# Fitting a helical minibinder to GreA

How does a helix grip a surface of prolines, aliphatic side chains and aromatic rings without burying polar groups that have no partner? That was the problem posed by this site on the transcription elongation factor GreA from Katanobacteria. All structures and outcomes here came from computational prediction and may not reflect real binding.

Target sequence: MEDIKMLTPEGEKKLKEELSALKERRKVVMEKVKFARSLGDLSENDEYSSARDEQAFVDGKIKMIEATLKVAKVVKKDDGNKVVSLGCTVSIASNGDKTEFNLVGATEADPLNGKISCESPLGVALLAKKVGDRIDFEAPVGKVTYTILEVR

Starting binder, 67 residues: SEELEKENKELKEKLREVAKETPDNKKARKKINQINIVASAEIDEYSEEVLELMRALFDELMKIVNQ

The predicted pose of the binder on its target:
Amino acid sequence: MEDIKMLTPEGEKKLKEELSALKERRKVVMEKVKFARSLGDLSENDEYSSARDEQAFVDGKIKMIEATLKVAKVVKKDDGNKVVSLGCTVSIASNGDKTEFNLVGATEADPLNGKISCESPLGVALLAKKVGDRIDFEAPVGKVTYTILEVR
Amino acid sequence: SEELEKENKELKEKLREVAKETPDNKKARKKINQINIVASAEIDEYSEEVLELMRALFDELMKIVNQ
Repeated sequence: MEDIKMLTPEGEKKLKEELSALKERRKVVMEKVKFARSLGDLSENDEYSSARDEQAFVDGKIKMIEATLKVAKVVKKDDGNKVVSLGCTVSIASNGDKTEFNLVGATEADPLNGKISCESPLGVALLAKKVGDRIDFEAPVGKVTYTILEVR
Repeated sequence: SEELEKENKELKEKLREVAKETPDNKKARKKINQINIVASAEIDEYSEEVLELMRALFDELMKIVNQ
């Protein structure tokens, strides 16, 4: 879990399509290497070296995509894959109470009306978080934990 | 602005005392949660503007507690 990469369904499909294309390219490159080798010593420096370089590139890309797919977790858009960013509406829970606010720029901040600056301590702690994430924060009553319920 | 810092600390201490004394008061708990969020949303917690806001919110809390 700690090594999991998050992908959208479309992102996964795109990587799988790229992987398939690279595997086809690998077949072509392997034939090029075979052919260059069969030409003997006179041609092996340029054509063989070039084919070997392409083979290494293709094999490297394949390994990278396979590694990514092996640790990937596909997250649907409506499964809370939205990340807290400027302009989002965020809902949090604290001690059983739900609070909602907008994350805005510093010049638009109005905490009483639910507009929290992204530069504020709370705003900074919320940036880049997702639904289900927990934030520990020092508040006037002491340390509190906020849990992100929704990001719109 | 050492005076503002001192007043801010005193207000926070009063808030903690009220929270300890009113754990079962739903209205007070909601107001305290609002106060915590507002305080955590301020970049400069020691500004005169923030202190004025915190005083107003604390006064509202005390009305809830003393009703």

The binder's helix 2 lay across the site, with Ser40 hydrogen bonded backbone to backbone with the target's Leu122. Helix 1 met the target's Pro140 and Val141, and helix 3 its Leu112. Each variant was built on the best binder so far, called the working design.

## Helix 2 and the loop after it

The first variant changed asparagine 36 to glutamine and glutamate 42 to lysine: a probable impairment. No reliable binding pose emerged. The binder's Asn36 had nestled against target Ala139, Pro140 and Val141, hydrogen bonding to the Val141 backbone. An extra methylene may have overshot that partner, though the charge reversal could also have mattered.

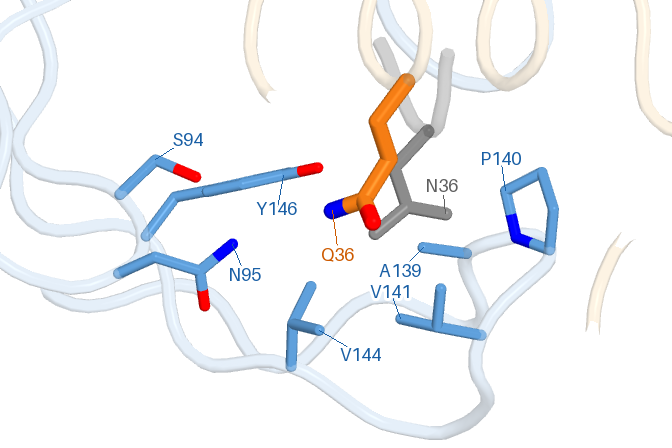
Asparagine 36 to glutamine near target Ala139, Pro140 and Val141, with the old side chain gray, the new one orange and target residues blue. Each close-up shows one of several predicted models, with close polar atoms joined by dashes; the text follows the consensus of the predictions, so the two can differ.

Alanine 39 to glycine with glutamate 42 to phenylalanine was evaluated next, and the prediction was favorable. In the binder's loop, Phe42 rested on target Pro111, which glutamate had only grazed; aromatic rings stack well on proline. Gly39 largely let go of target Pro140, while the binder's Met54 reached it. This became the working design.

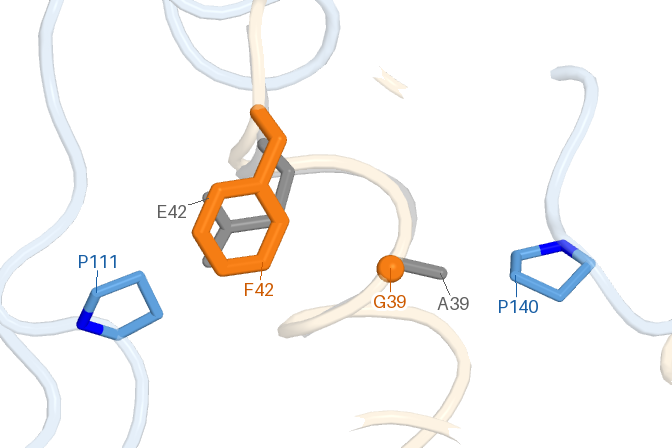
Glutamate 42 to phenylalanine and alanine 39 to glycine, with target Pro111 and Pro140.

Introducing isoleucine 37 to phenylalanine, valine 38 to tryptophan and methionine 54 to tryptophan sharply lowered predicted affinity. The original side chains had touched the target's Thr99, Ile116 and Leu122, its Pro111, and its Pro140, respectively. The pose became uncertain, perhaps because the rings crowded occupied space.

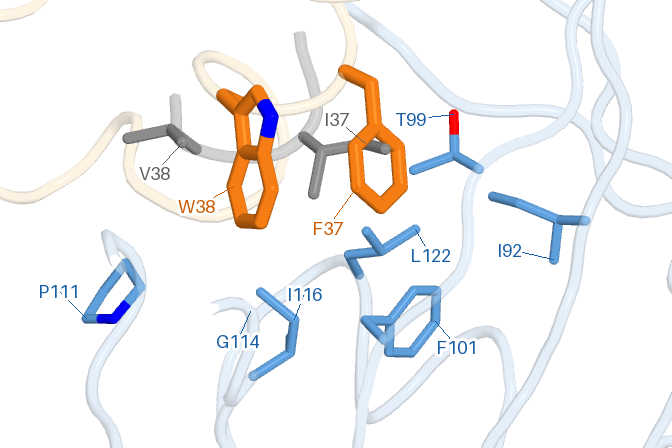
Isoleucine 37 to phenylalanine and valine 38 to tryptophan, near target Thr99, Pro111, Ile116 and Leu122.

## Around the target's Pro111 and Pro140

Predicted binding after leucine 15 to phenylalanine, serine 40 to leucine and alanine 41 to serine was far worse than the working design's. The binder's Leu15 had covered target Pro140 and Val141, Ser40 had touched target Phe137, and Ala41 target Pro111. With no trustworthy pose, the responsible mutation could not be identified.

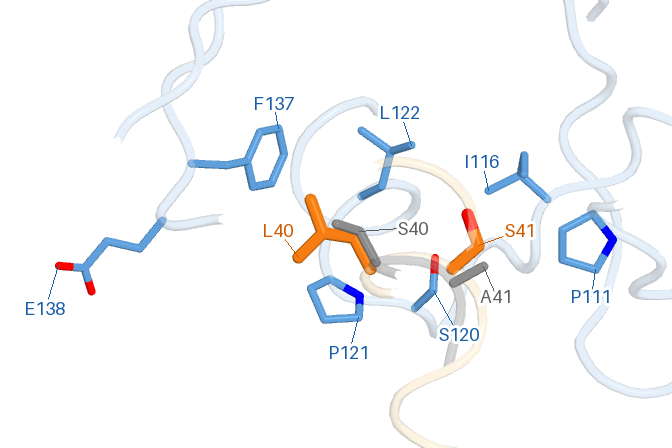
Serine 40 to leucine and alanine 41 to serine, near target Pro111, Leu122 and Phe137.

Modelled affinity following isoleucine 37 to lysine and alanine 41 to tyrosine fell steeply. Again the binder found no convincing placement. Lysine would have brought charge against the target's greasy Ile116 and Leu122, and tyrosine plausibly outgrew the space beside its Pro111.

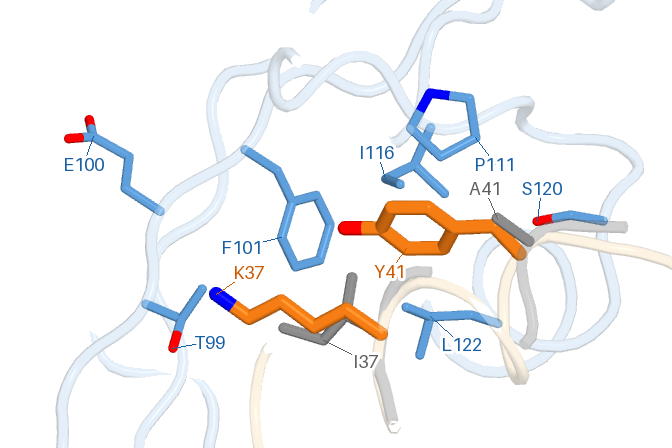
Alanine 41 to tyrosine and isoleucine 37 to lysine, overlaid on the earlier pose, with target Pro111, Ile116 and Leu122.

A variant with arginine 29 to lysine, alanine 41 to glutamine and isoleucine 43 to valine was expected to come out behind the working design. The binder's Gln41 added hydrogen bonds to target Ser120 and the Ser117 backbone. However, position 29 lost its salt bridge to target Asp97, and position 43 left target Glu119. The new bonds apparently did not repay the losses.

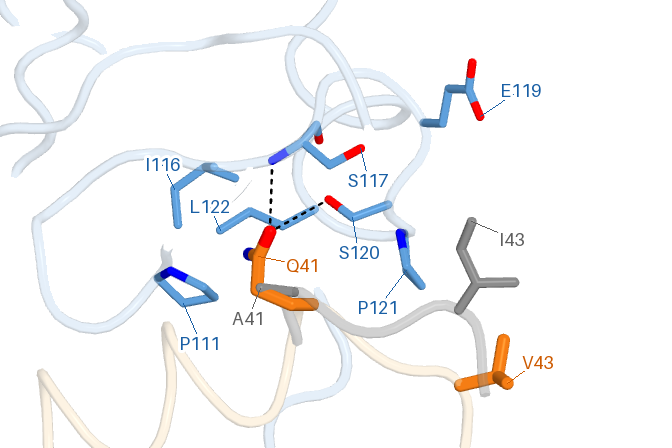
Alanine 41 to glutamine and isoleucine 43 to valine, with target Ser117, Glu119 and Ser120.

Next came leucine 15 to tyrosine, asparagine 36 to aspartate and isoleucine 43 to aspartate: a probable improvement. The binder's Tyr15 still covered target Pro140 and Val141, and Asp36, shaped much like asparagine, kept the bond to the Val141 backbone. Asp43 made little contact, while the binder's Arg16 regained a bond to the target's Pro140 backbone. Other contacts disappeared, leaving the gain poorly explained. All three mutations were carried forward.

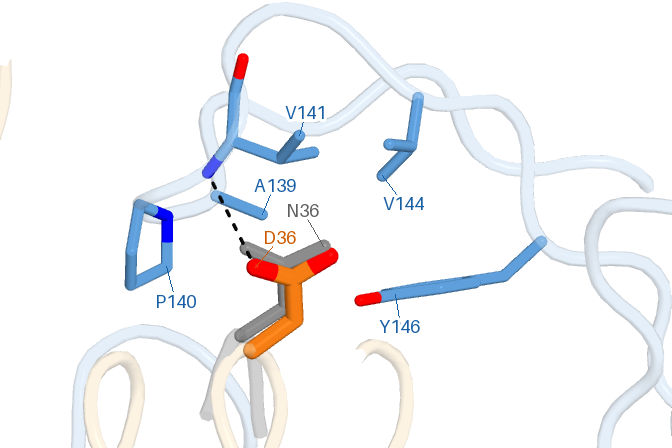
Asparagine 36 to aspartate beside target Ala139, Pro140 and Val141.

For valine 38 to leucine, serine 40 to glycine and leucine 53 to arginine, the computed verdict was strongly unfavorable. The binder's Gly40 kept the backbone bond but lost the packing against target Leu122 and Phe137. Leu38 maintained valine's contacts, and Arg53 brought charge beside target Leu112. The binder's Asp36 hydrogen bond and Arg29 salt bridge both vanished, suggesting a wider loosening.

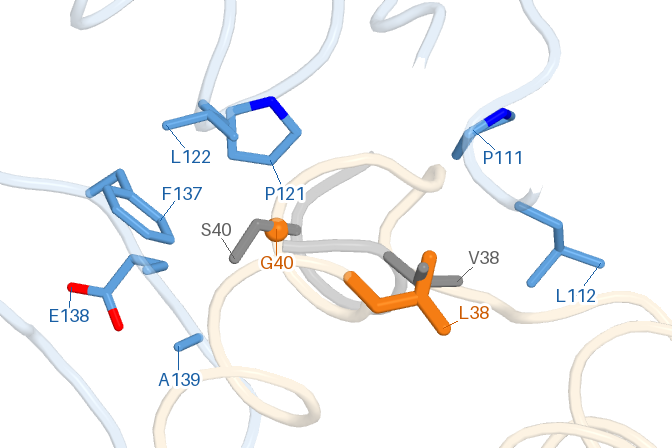
Serine 40 to glycine and valine 38 to leucine, with target Pro111, Leu112, Leu122 and Phe137.

Introducing alanine 19 to phenylalanine, glutamine 34 to phenylalanine and phenylalanine 42 to leucine greatly reduced predicted affinity. The new rings reached target Val141 and Leu112, but the binder's Leu42 only brushed target Pro111. Its Tyr15 also came away, and its Arg29 salt bridge broke. The added nonpolar contacts seemingly came at the expense of established ones.

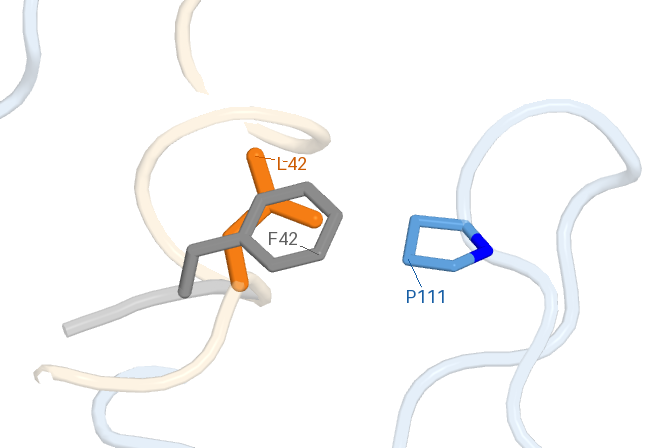
Phenylalanine 42 to leucine beside target Pro111.

## Helix 2 against the target's strands

Predicted binding after leucine 11 to phenylalanine, asparagine 33 to methionine and serine 40 to leucine was better than the working design's. Where asparagine had hardly engaged, the binder's Met33 spread across target Ile92, Ala93, Asp97, Lys98, Thr99 and Tyr146. Leu40 retained serine's contacts and added target Ala139 and Tyr146. Phe11 made no lasting target contact.

Both interface mutations plausibly filled vacant space. Leu40 had also appeared in an earlier losing variant, so its companions or the changed background probably mattered. This became the working design.

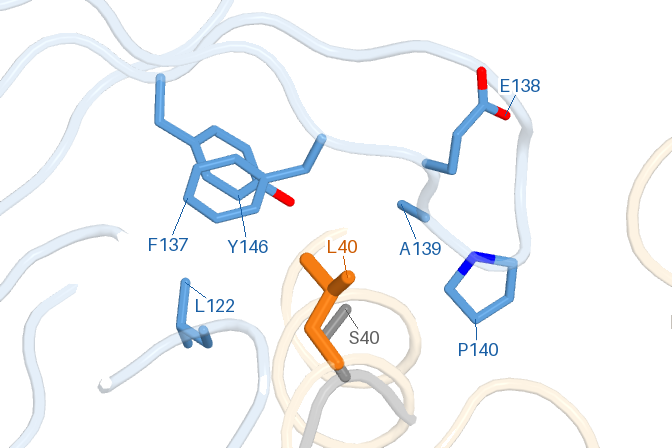
Serine 40 to leucine among target Leu122, Phe137, Ala139 and Tyr146.

Computed affinity following arginine 16 to lysine, valine 38 to alanine and glycine 39 to alanine dropped heavily. The binder's Lys16 still touched target Val141 and Ala39 recovered target Pro140, but Ala38 scarcely reached target Pro111. Leu40 also lost its packing on target Leu122, so helix 2 may have seated less well.

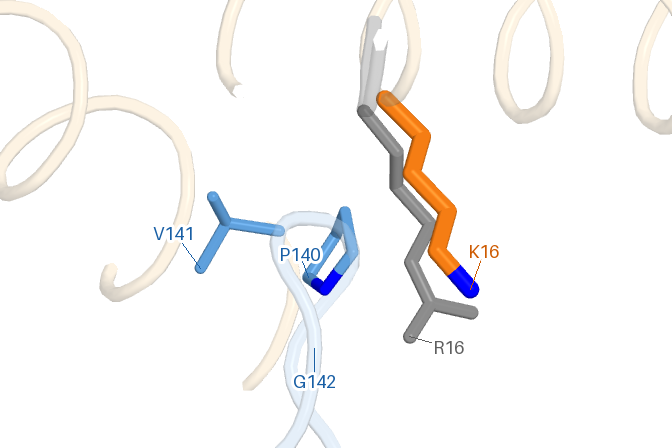
Arginine 16 to lysine near target Pro140, Val141 and Gly142.

Aspartate 36 to tyrosine with leucine 53 to lysine was expected to finish far behind the working design. No dependable pose remained. Tyrosine was probably too bulky for aspartate's niche by target Val141, while lysine, like arginine earlier, put charge where leucine had met target Leu112.

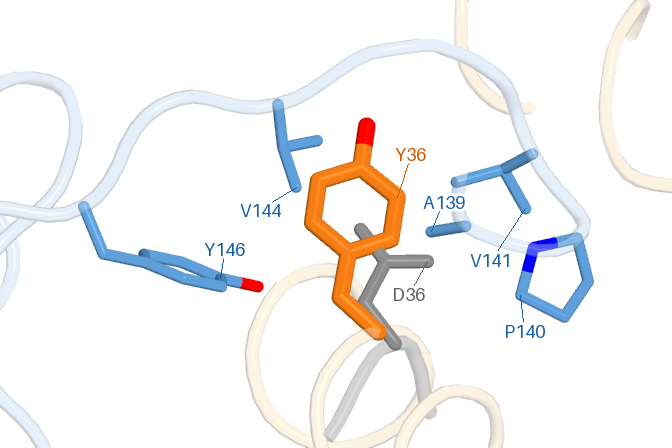
Aspartate 36 to tyrosine beside target Ala139, Pro140 and Val141.

Then came leucine 40 to phenylalanine and phenylalanine 42 to lysine: a probable severe impairment. The binder's Phe40 touched target Pro121, Leu122 and Phe137, but lost Ala139, Tyr146 and the backbone bond, suggesting that the ring did not fit as leucine had. Lys42 gave up the packing on target Pro111.

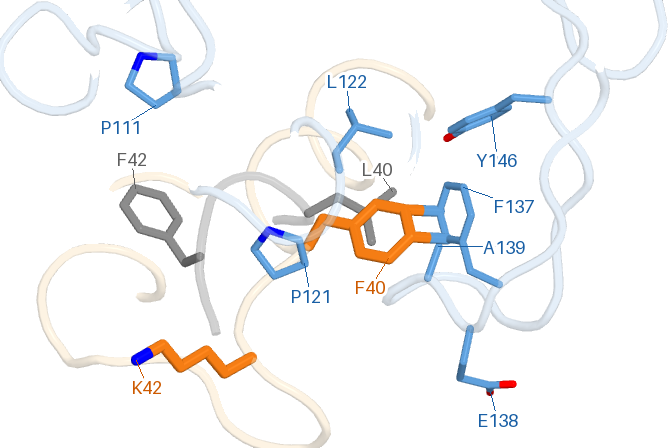
Leucine 40 to phenylalanine and phenylalanine 42 to lysine, with target Pro111, Leu122 and Phe137.

Tyrosine 15 to phenylalanine, arginine 29 to tyrosine and leucine 40 to valine together drew a strongly unfavorable prediction. The pose was unresolved, so any explanation was tentative. Binder position 15 lost a hydroxyl, position 29 could no longer form a salt bridge with target Asp97, and valine had less reach toward target Phe137 and Tyr146.

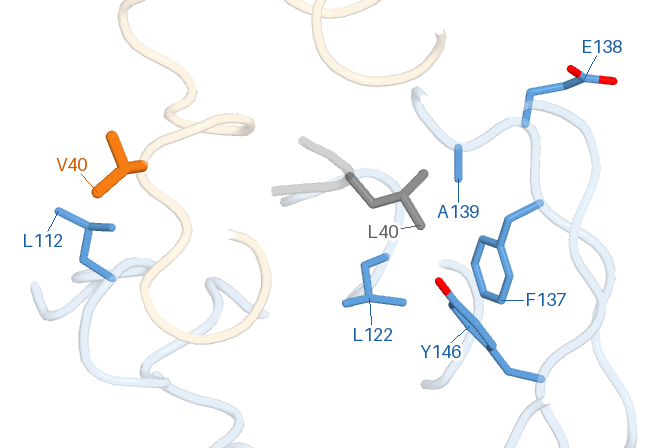
Leucine 40 to valine, overlaid on the earlier pose, with target Leu122, Phe137 and Tyr146.

## The target's Ala139 to Val141 loop

Introducing arginine 16 to methionine and aspartate 36 to glutamate cut predicted affinity substantially. The binder's Met16 shifted from target Val141 to Pro140. Glu36 abandoned that loop and hydrogen bonded to target Tyr146 instead. Since the charge at 36 was unchanged, length looked like the difficulty there, as with glutamine.

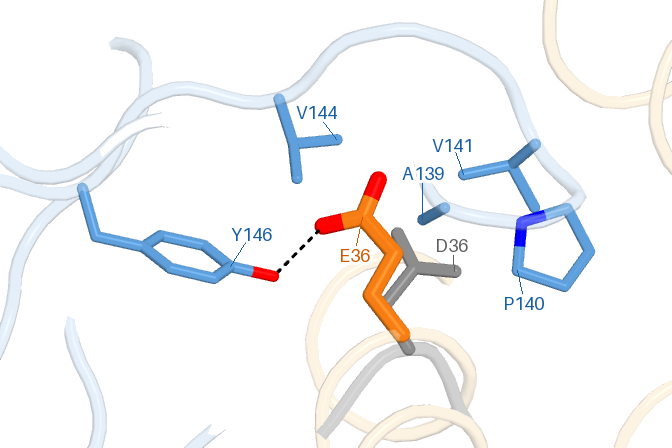
Aspartate 36 to glutamate, with target Pro140, Val141 and Tyr146.

Modelled binding after arginine 16 to alanine and aspartate 36 to serine was far worse than the working design's. The binder's Ala16 made no steady contact, and Ser36 only skimmed the target loop, without the Val141 bond. Both were probably too short.

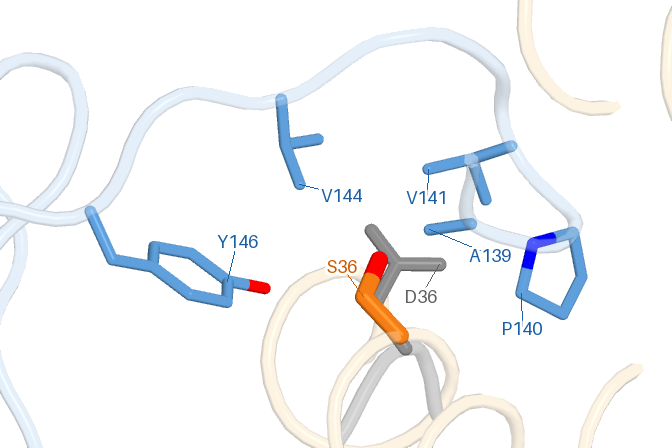
Aspartate 36 to serine near target Ala139, Pro140, Val141 and Tyr146.

## What this target wants

The best design was the variant that introduced Phe11, Met33 and Leu40, inheriting Tyr15, Asp36, Gly39, Phe42 and Asp43. It was predicted to bind far better than the start, with a confidently modelled interface.

Final sequence: SEELEKENKEFKEKYREVAKETPDNKKARKKIMQIDIVGLAFDDEYSEEVLELMRALFDELMKIVNQ

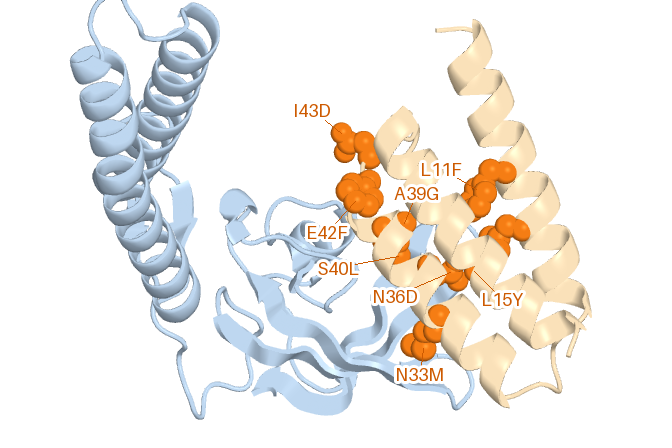
The final complex, with the target pale blue, the binder pale orange and side chains that differ from the start as orange spheres.

Mutations always came in groups, so individual preferences remained inferences. The predictions favored a closely fitted nonpolar face on binder helix 2: methionine at 33 across the target's strands, isoleucine at 37, valine at 38, alanine at 41, and leucine at 40 with its backbone bond to target Leu122. Aspartate or asparagine at binder position 36 had the length to reach the target's Val141 backbone.

Around that core, they favored Phe42 on target Pro111, Tyr15 and Arg16 on the target's Pro140 and Val141 loop, Arg29 paired with target Asp97, and Leu53 on target Leu112. They argued against large rings at binder positions 36, 37, 38, 40 and 41, positive charge at 37, 42 and 53, and trimming the side chains at 36, 38 or 40.